# Nanobody variants against the SCAN box of mouse zinc finger protein 445

A tryptophan on a helix, with leucines and glutamates nearby, was the landmark of this site on the SCAN box domain of mouse zinc finger protein 445. Variants of a 126-residue nanobody were ranked for binding to it, each candidate being built on and compared with the baseline, the best design at that point. All complexes were modelled, and all outcomes were predicted from them rather than measured.

Target sequence: RQLFRQLRYHESSGPLETLSRLQELCRWWMRPDVLSKAQMLELLVLEQFLSILPGELRTWVQLHCPESGAEVVALLEELQRDL

Starting nanobody: QVQLQESGGGLVQAGGSLRLSCAASGRTFGIRATGWYRQAPGKEREFVATIFINGRTLYADSVKGRFTISRDNAKNTVYLQMNSLKPEDTAVYYCAAYALLTDDSDHPFENLKLYWGQGTQVTVSS

Backbone model:
Amino acid sequence: RQLFRQLRYHESSGPLETLSRLQELCRWWMRPDVLSKAQMLELLVLEQFLSILPGELRTWVQLHCPESGAEVVALLEELQRDL
Amino acid sequence: QVQLQESGGGLVQAGGSLRLSCAASGRTFGIRATGWYRQAPGKEREFVATIFINGRTLYADSVKGRFTISRDNAKNTVYLQMNSLKPEDTAVYYCAAYALLTDDSDHPFENLKLYWGQGTQVTVSS
Repeated sequence: RQLFRQLRYHESSGPLETLSRLQELCRWWMRPDVLSKAQMLELLVLEQFLSILPGELRTWVQLHCPESGAEVVALLEELQRDL
Repeated sequence: QVQLQESGGGLVQAGGSLRLSCAASGRTFGIRATGWYRQAPGKEREFVATIFINGRTLYADSVKGRFTISRDNAKNTVYLQMNSLKPEDTAVYYCAAYALLTDDSDHPFENLKLYWGQGTQVTVSS
């Protein structure tokens, strides 16, 4: 997931290799051989949820290795209860 | 600023126990959560446990029932009691605190920063 996000065109040897690497990273991340369409959608939502969090909050949330948006919500609600 | 110092690591046989300490100094009343993370050689850093300011705790599944996180507010110290240790628990253990930079209550999430200790080695022999 982090490798998929961070791939830059200049890091690859051209358009074909860039596409091939993105396809490989996506299969590693999304696991379409195992996961249903609904499970893959949930991973996309989770990825977007994490990406919109402010930097330090995102880092702290990611340290807990959440596997769903519901887990992210639970973490944020625990933090907010103390505030 | 918050400074963190871990201690209590060492060599222990499988099945044994250790207690790690994370002593905080500086702006410690701003701390909202403190956690333990670990990193084995060649592996990514992994979550172990977190304690929130209200005393609620979270644990990684791999340590539930064996590890207990606790806090002594008078000493500004968070502990990780590690029981029933396994060779797979061998790692450098890091303490991290999530603390307020300022007292701006209007945007509390934007004013929180993560501070790390230097780590303490735990080695569990078979």

Numbering is sequential along each chain and follows no antibody scheme. Swaps always refer to the nanobody.

## K113R

The K113R variant was predicted to bind the target about as well as the starting design. The start had no reliable pose, so the contacts of its CDR3 lysine were unknown. The arginine, also positively charged, lay against target E56, but the swap was not kept.

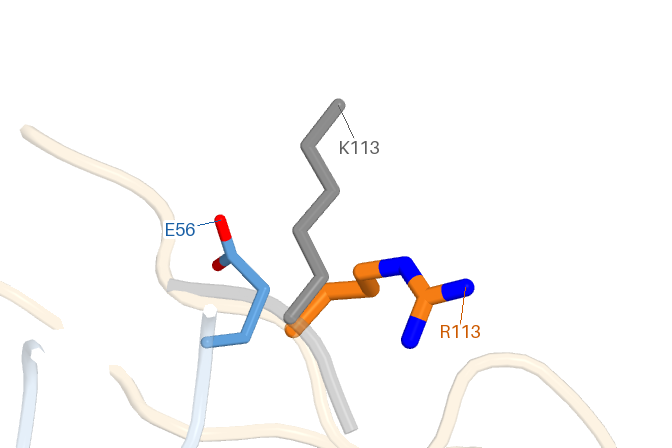
K113R beside target E56, with the old side chain in gray, the new one in orange and target residues in blue. These views use one predicted model apiece and draw its polar contacts as dashes; the description keeps to bonds found in a majority of the models.

## R56K

With R56K, affinity for the target was expected to stay put. This CDR2 swap preserved a positive charge. Neither version settled into a dependable pose, leaving no contacts to compare, and the start remained the baseline.

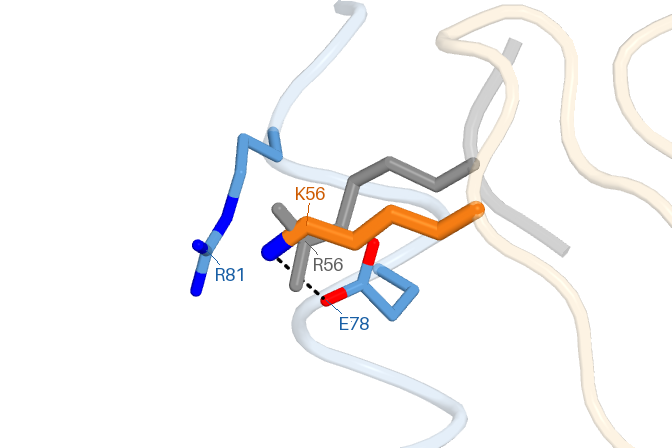
R56K with target E78 and R81.

## F52N/K113N/L114Y

Next to the baseline, the F52N/K113N/L114Y variant bound worse in the prediction. It removed an aromatic ring from CDR2, and in CDR3 it removed a charge and enlarged a leucine to tyrosine. With both poses uncertain, contacts could not explain the decline. The candidate was dropped.

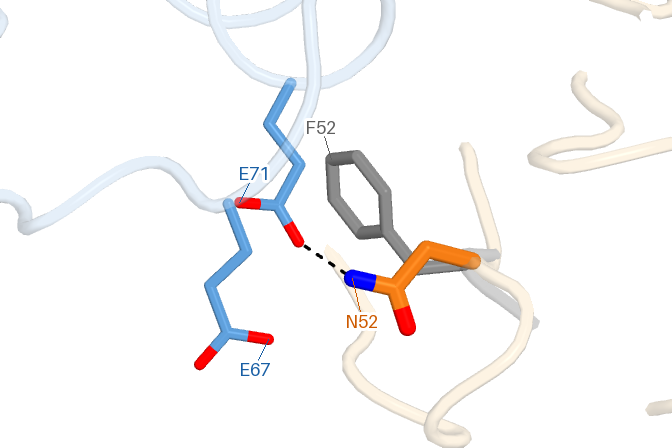
F52N with target E67 and E71, the old binder laid onto the new pose.

## P108F

Computationally, the binder carrying P108F bound far more favorably than the baseline. The nanobody now had a defined pose, with the new CDR3 phenylalanine resting on target L79 and Q80. The ring probably supplied a hydrophobic anchor, and losing the rigid proline may also have let the loop adjust. This candidate became the baseline.

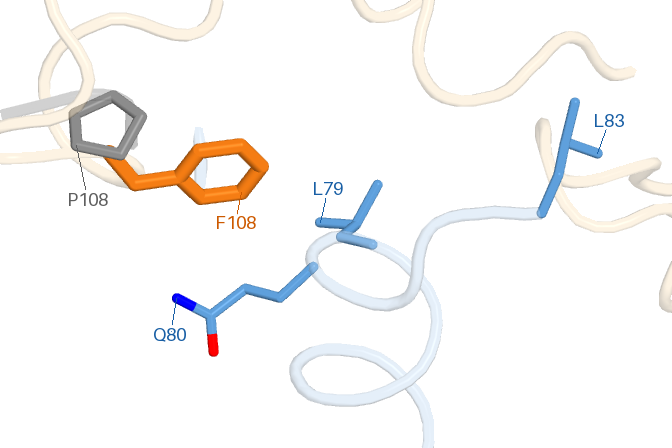
P108F with target L79, Q80 and L83.

## F108I/L112Y

The F108I/L112Y variant was predicted to bind far worse. In the baseline's CDR3, F108 had covered target L79 and Q80, while L112 only grazed target E56 and L79. After the swaps, the nanobody could no longer be placed reliably. Branched isoleucine may have been a poor substitute for a flat ring, though the bulkier tyrosine could also have interfered. Neither was kept.

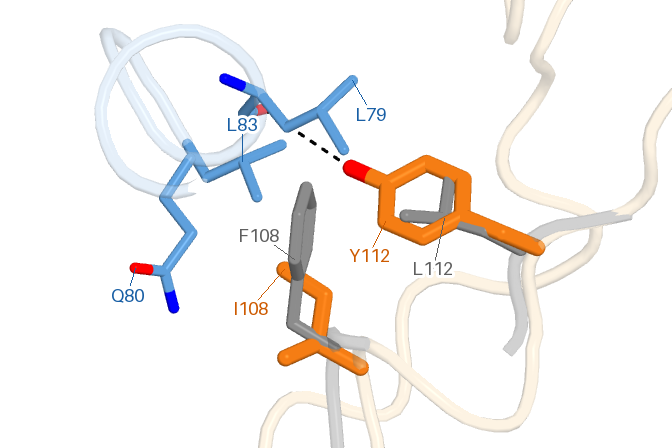
F108I/L112Y with target L79, Q80 and L83.

## L114N

With L114N, affinity was expected to decrease slightly. This CDR3 position kept its hydrogen bond to target E56, which used the nanobody's backbone and so needed no particular side chain. Elsewhere, nanobody R56 lost contact with target E78. The polar asparagine may have shifted the fit a little, and leucine stayed.

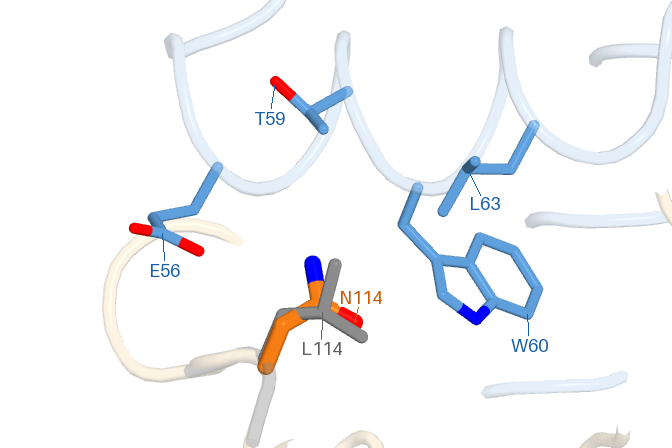
L114N with target E56, T59, W60 and L63.

## N54S/Y98L

Next to the baseline, the N54S/Y98L variant bound better in the prediction, and both swaps were carried forward. In CDR2, serine preserved the asparagine's hydrogen bond to target E78. In CDR3, tyrosine had touched target E56, L57, W60 and L79 and bonded to the L57 backbone, whereas leucine met only W60 and L79.

Nanobody K113 now reached target E56, and nanobody L114 settled onto target T59 and W60. In exchange, nanobody R32 lost its bonds to target Q80 and D82, and nanobody F109 left target L79. A fully nonpolar residue at 98 may have seated the loop better, but its effect was not separated from the serine's.

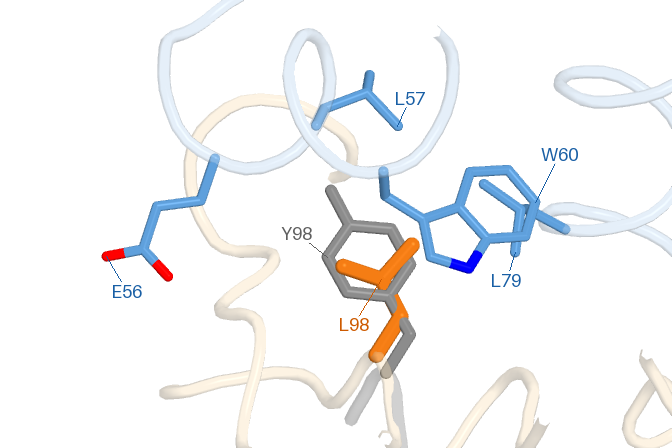
Y98L with target E56, L57, W60 and L79.

## I53R/R56K/K113R

Computationally, the binder carrying I53R/R56K/K113R bound slightly more favorably, and it became the baseline. In CDR2, I53 had brushed target R81, while its replacement found no lasting partner. Nanobody K56 lay on target E78 as the arginine had. Nanobody R113 stayed against target E56 without the lysine's salt bridge, and nanobody R32 stopped packing against target L79. These contacts did not explain the small gain.

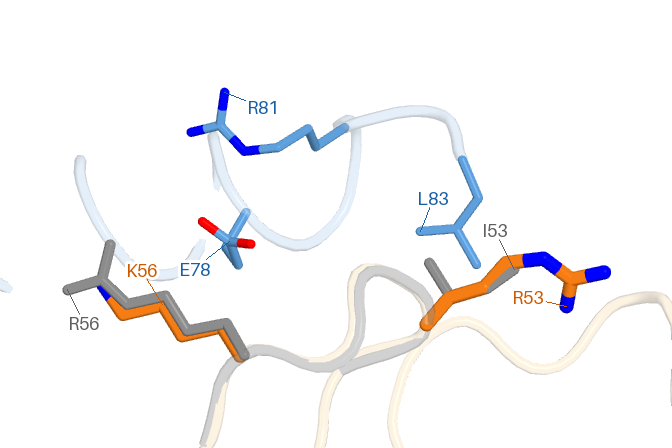
R56K and I53R with target E78, R81 and L83.

## L98F/F109Y/E110G

The L98F/F109Y/E110G variant was predicted to bind about as well as the baseline, which stood. Within CDR3, F98 added target E56 and L57 to the leucine's contacts. Nanobody Y109 kept the ring's place on target L57, L76 and Q80, adding hydrogen bonds to Q80 and the L76 backbone. Position 110 skimmed target P54 either way.

Nanobody R32 and E44 also gained contacts, but nanobody L114 came off target T59 and W60. Gains and losses may have cancelled, particularly as new hydrogen bonds often just replace bonds to water.

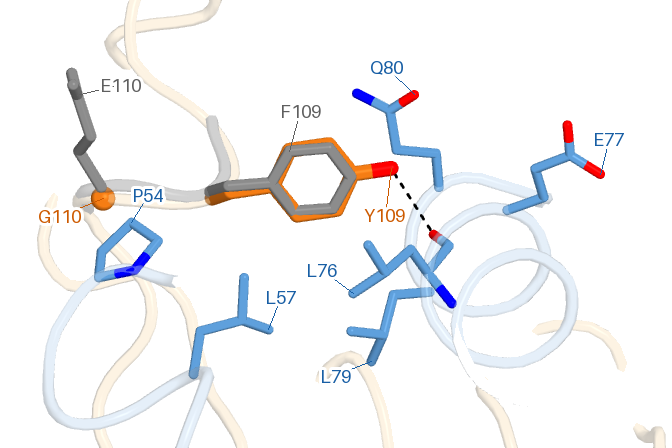
F109Y and E110G with target P54, L57, L76 and Q80.

## F29S/R32S/E110N

With F29S/R32S/E110N, affinity was expected to hold steady, and the baseline was retained. In CDR1, position 29 had no stable contact before or after. Nanobody R32 had hydrogen-bonded to the backbone of target L79 and R81, whereas serine merely grazed L79. Position 110 still only skimmed target P54. Nanobody R53 may have compensated, since it now bonded to the target's L79 backbone and formed a salt bridge with D82.

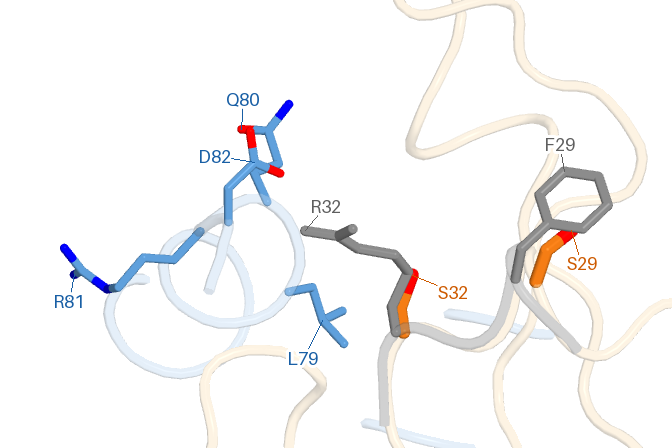
R32S and F29S with target L79, Q80, R81 and D82.

## T50Y/F108H

Next to the baseline, the T50Y/F108H variant bound worse in the prediction and was set aside. In CDR2, threonine's hydrogen bond to target H64 gave way to a tyrosine that lay on target W60 and H64 and bonded to W60. Histidine at 108 lost the phenylalanine's hold on target L79 and Q80. Nanobody R32 and R53 gained contacts, while L114 left target T59. A smaller, more polar ring at 108 plausibly suited the leucine surface less, although T50Y could have contributed.

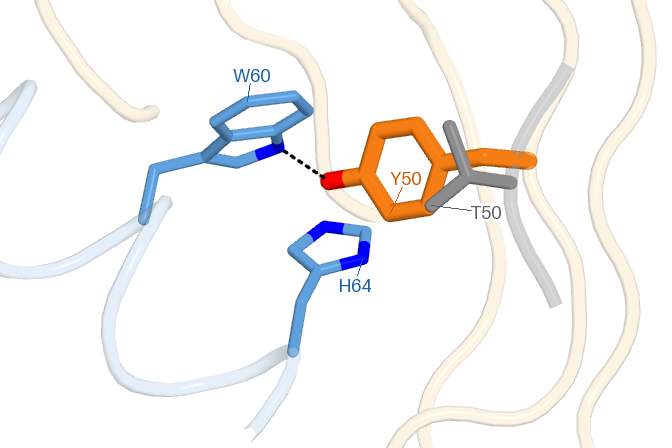
T50Y with target W60 and H64.

## R32K

Computationally, the binder carrying R32K bound comparably to the baseline and was not adopted. Lysine gave up the arginine's hydrogen bonds to the target backbone at L79 and R81, making only glancing contact with L79 and D82. Nanobody S54 and L112 picked up target L83 and L57, respectively. The arginine's bonds therefore seemed dispensable.

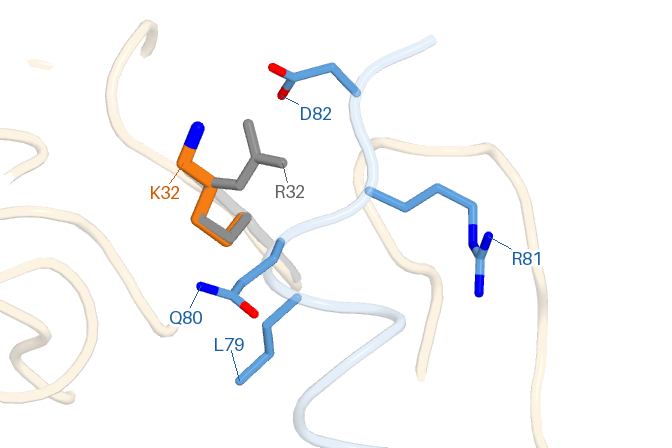
R32K with target L79, Q80, R81 and D82.

## A99S/L100R/S105Y

The A99S/L100R/S105Y variant was predicted to bind about as well, leaving the baseline unchanged. None of these CDR3 positions had engaged the target consistently, and afterwards only R100 brushed target L83. Nanobody R113 gained a salt bridge to target E56 without evident benefit. The swapped positions probably lay outside the working interface.

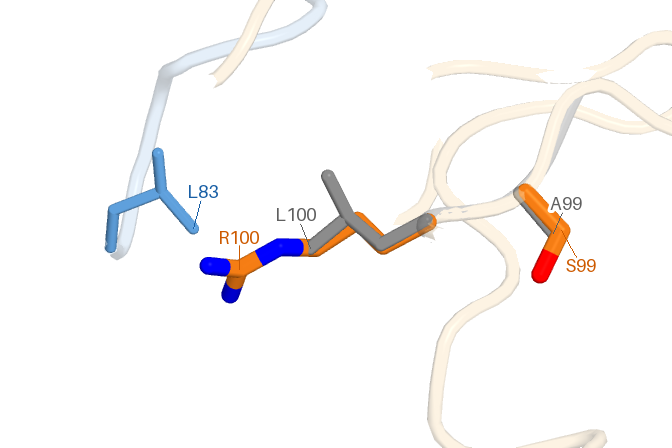
L100R and A99S with target L83.

## T50M/L98H

With T50M/L98H, affinity was expected to decrease, and neither swap was kept. Methionine lay against target W60 and H64 but lost threonine's hydrogen bond to H64. Histidine met target W60 and L79 as leucine had, placing polar atoms against a largely hydrophobic surface.

Framework Y37 gained hydrogen bonds to target W60 and H64, but nanobody F52, R113 and L114 lost their packing with target W60, E56 and T59, respectively. Either added bulk at 50 or polarity at 98 could have disturbed the fit.

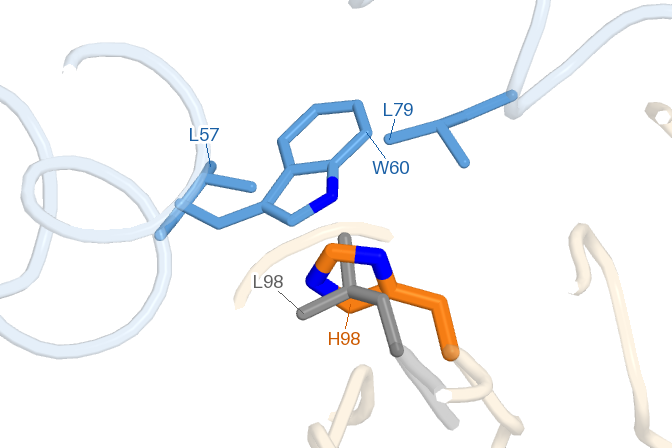
L98H with target L57, W60 and L79.

## F52D/S54L/E110I

Next to the baseline, the F52D/S54L/E110I variant bound far worse in the prediction and was discarded. Nanobody F52 had spanned target W60, E78 and L79. Aspartate removed that cover and put a negative charge beside E78. Leucine at 54 touched target R81 and L83 but lost serine's hydrogen bond to E78, while isoleucine at 110 rested on target P54. Nanobody T50 and R32 also lost bonds to target H64 and R81, respectively.

Lost aromatic packing combined with charge repulsion was the likeliest cause, though F52D was not tested alone.

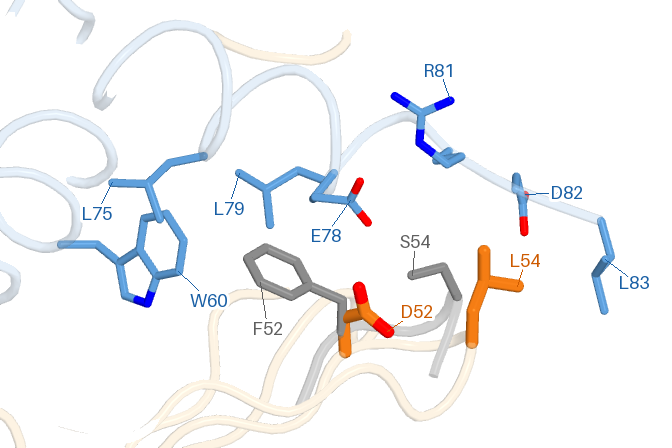
S54L and F52D with target W60, E78, L79, R81 and L83.

## R53V

Computationally, the binder carrying R53V bound comparably to the baseline. Neither the long, charged arginine nor the short, nonpolar valine held a persistent target contact, suggesting that this CDR2 side chain mattered little. Arginine stayed.

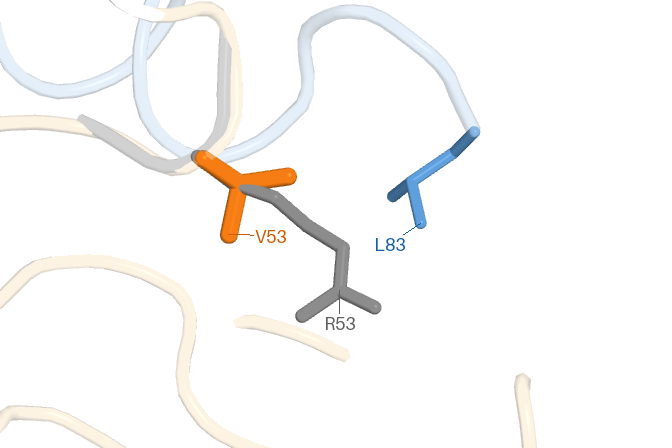
R53V with target L83.

## L100S/L101E/S105Y

The L100S/L101E/S105Y variant was predicted to bind about as well and was not carried forward. Positions 100 and 101 had no regular target partner, whether hydrophobic or polar. Tyrosine at 105 just reached target L83, which serine had not, and framework E44 gained a hydrogen bond to target Q2. This stretch of CDR3 again appeared tolerant.

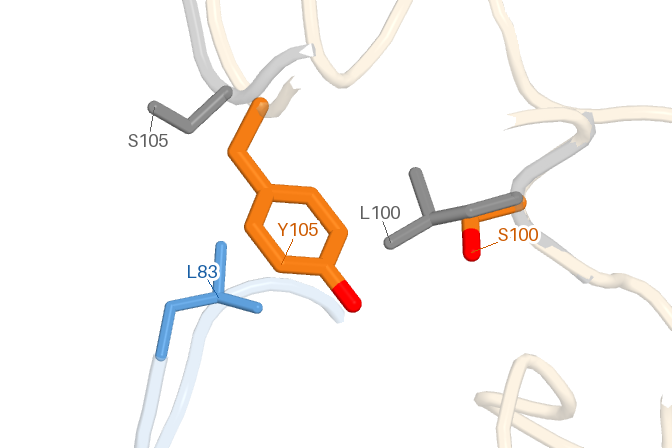
S105Y and L100S with target L83.

## R32F/F52Y/R53W

With R32F/F52Y/R53W, affinity was expected to decrease, so the baseline stood. Phenylalanine at 32 traded hydrogen bonds to the target backbone for packing against target L79 and L83. Tyrosine at 52 kept the ring's contacts with target W60, E78 and L79 and added a bond to the L75 backbone. Position 53 remained unengaged. The contacts gave no clear cause, though burying the tyrosine hydroxyl may have cost more than its bond returned.

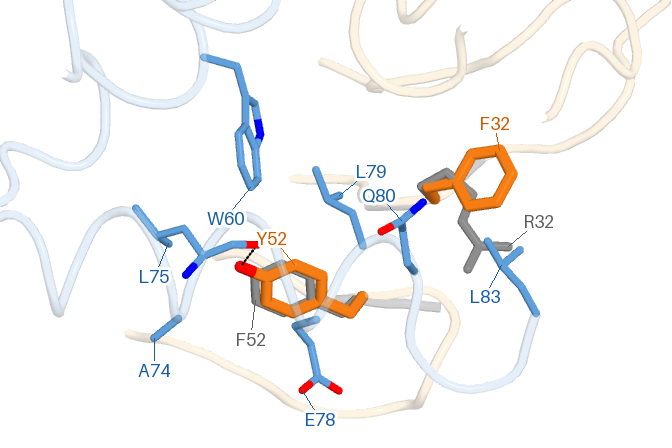
F52Y and R32F with target W60, L75, E78, L79 and L83.

## The final design and what the target favored

The best design was the I53R/R56K/K113R candidate, which differed from the start by I53R/N54S/R56K/Y98L/P108F/K113R. It was predicted to bind far better than the start, with a confidently modelled interface.

Final nanobody: QVQLQESGGGLVQAGGSLRLSCAASGRTFGIRATGWYRQAPGKEREFVATIFRSGKTLYADSVKGRFTISRDNAKNTVYLQMNSLKPEDTAVYYCAALALLTDDSDHFFENLRLYWGQGTQVTVSS

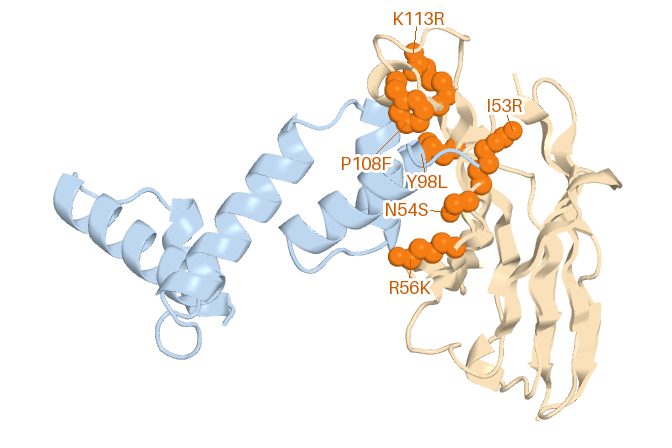
The final complex, with the target in pale blue, the nanobody in pale orange and side chains that differ from the start as orange spheres.

The predictions favored hydrophobic cover over target W60 and L79 and their neighbors. The clearest case was phenylalanine at nanobody position 108, which brought a large predicted gain by itself. Nanobody F52 and L98 each bridged target W60 and L79, while nanobody F109 covered target L57, L76 and Q80. Phenylalanine at 98 and tyrosine at 109 were tolerated in combination. Leucine at 114, on target T59 and W60, had been slightly preferred to asparagine. Framework Y37 and W116 on target L63, and framework F47 on target H64, extended the surface.

Around that core, the favored design used small hydrogen-bonding residues, T50 for target H64 and S54 for target E78. Its basic K56 and R113 lay against target E78 and E56, respectively. Nanobody positions 29, 53, 99 to 101, 105 and 110 accepted varied chemistry, and 32 accepted lysine or serine.

The predictions disfavored candidates that replaced F108 or F52, especially with isoleucine at 108 or an acid beside target E78, and those with bulky residues at 50 or 54 or histidine at 98. Those warnings all came from combined swaps, so individual blame remained uncertain. Overall, the predictions favored keeping the nonpolar core intact over adding hydrogen bonds or salt bridges around it.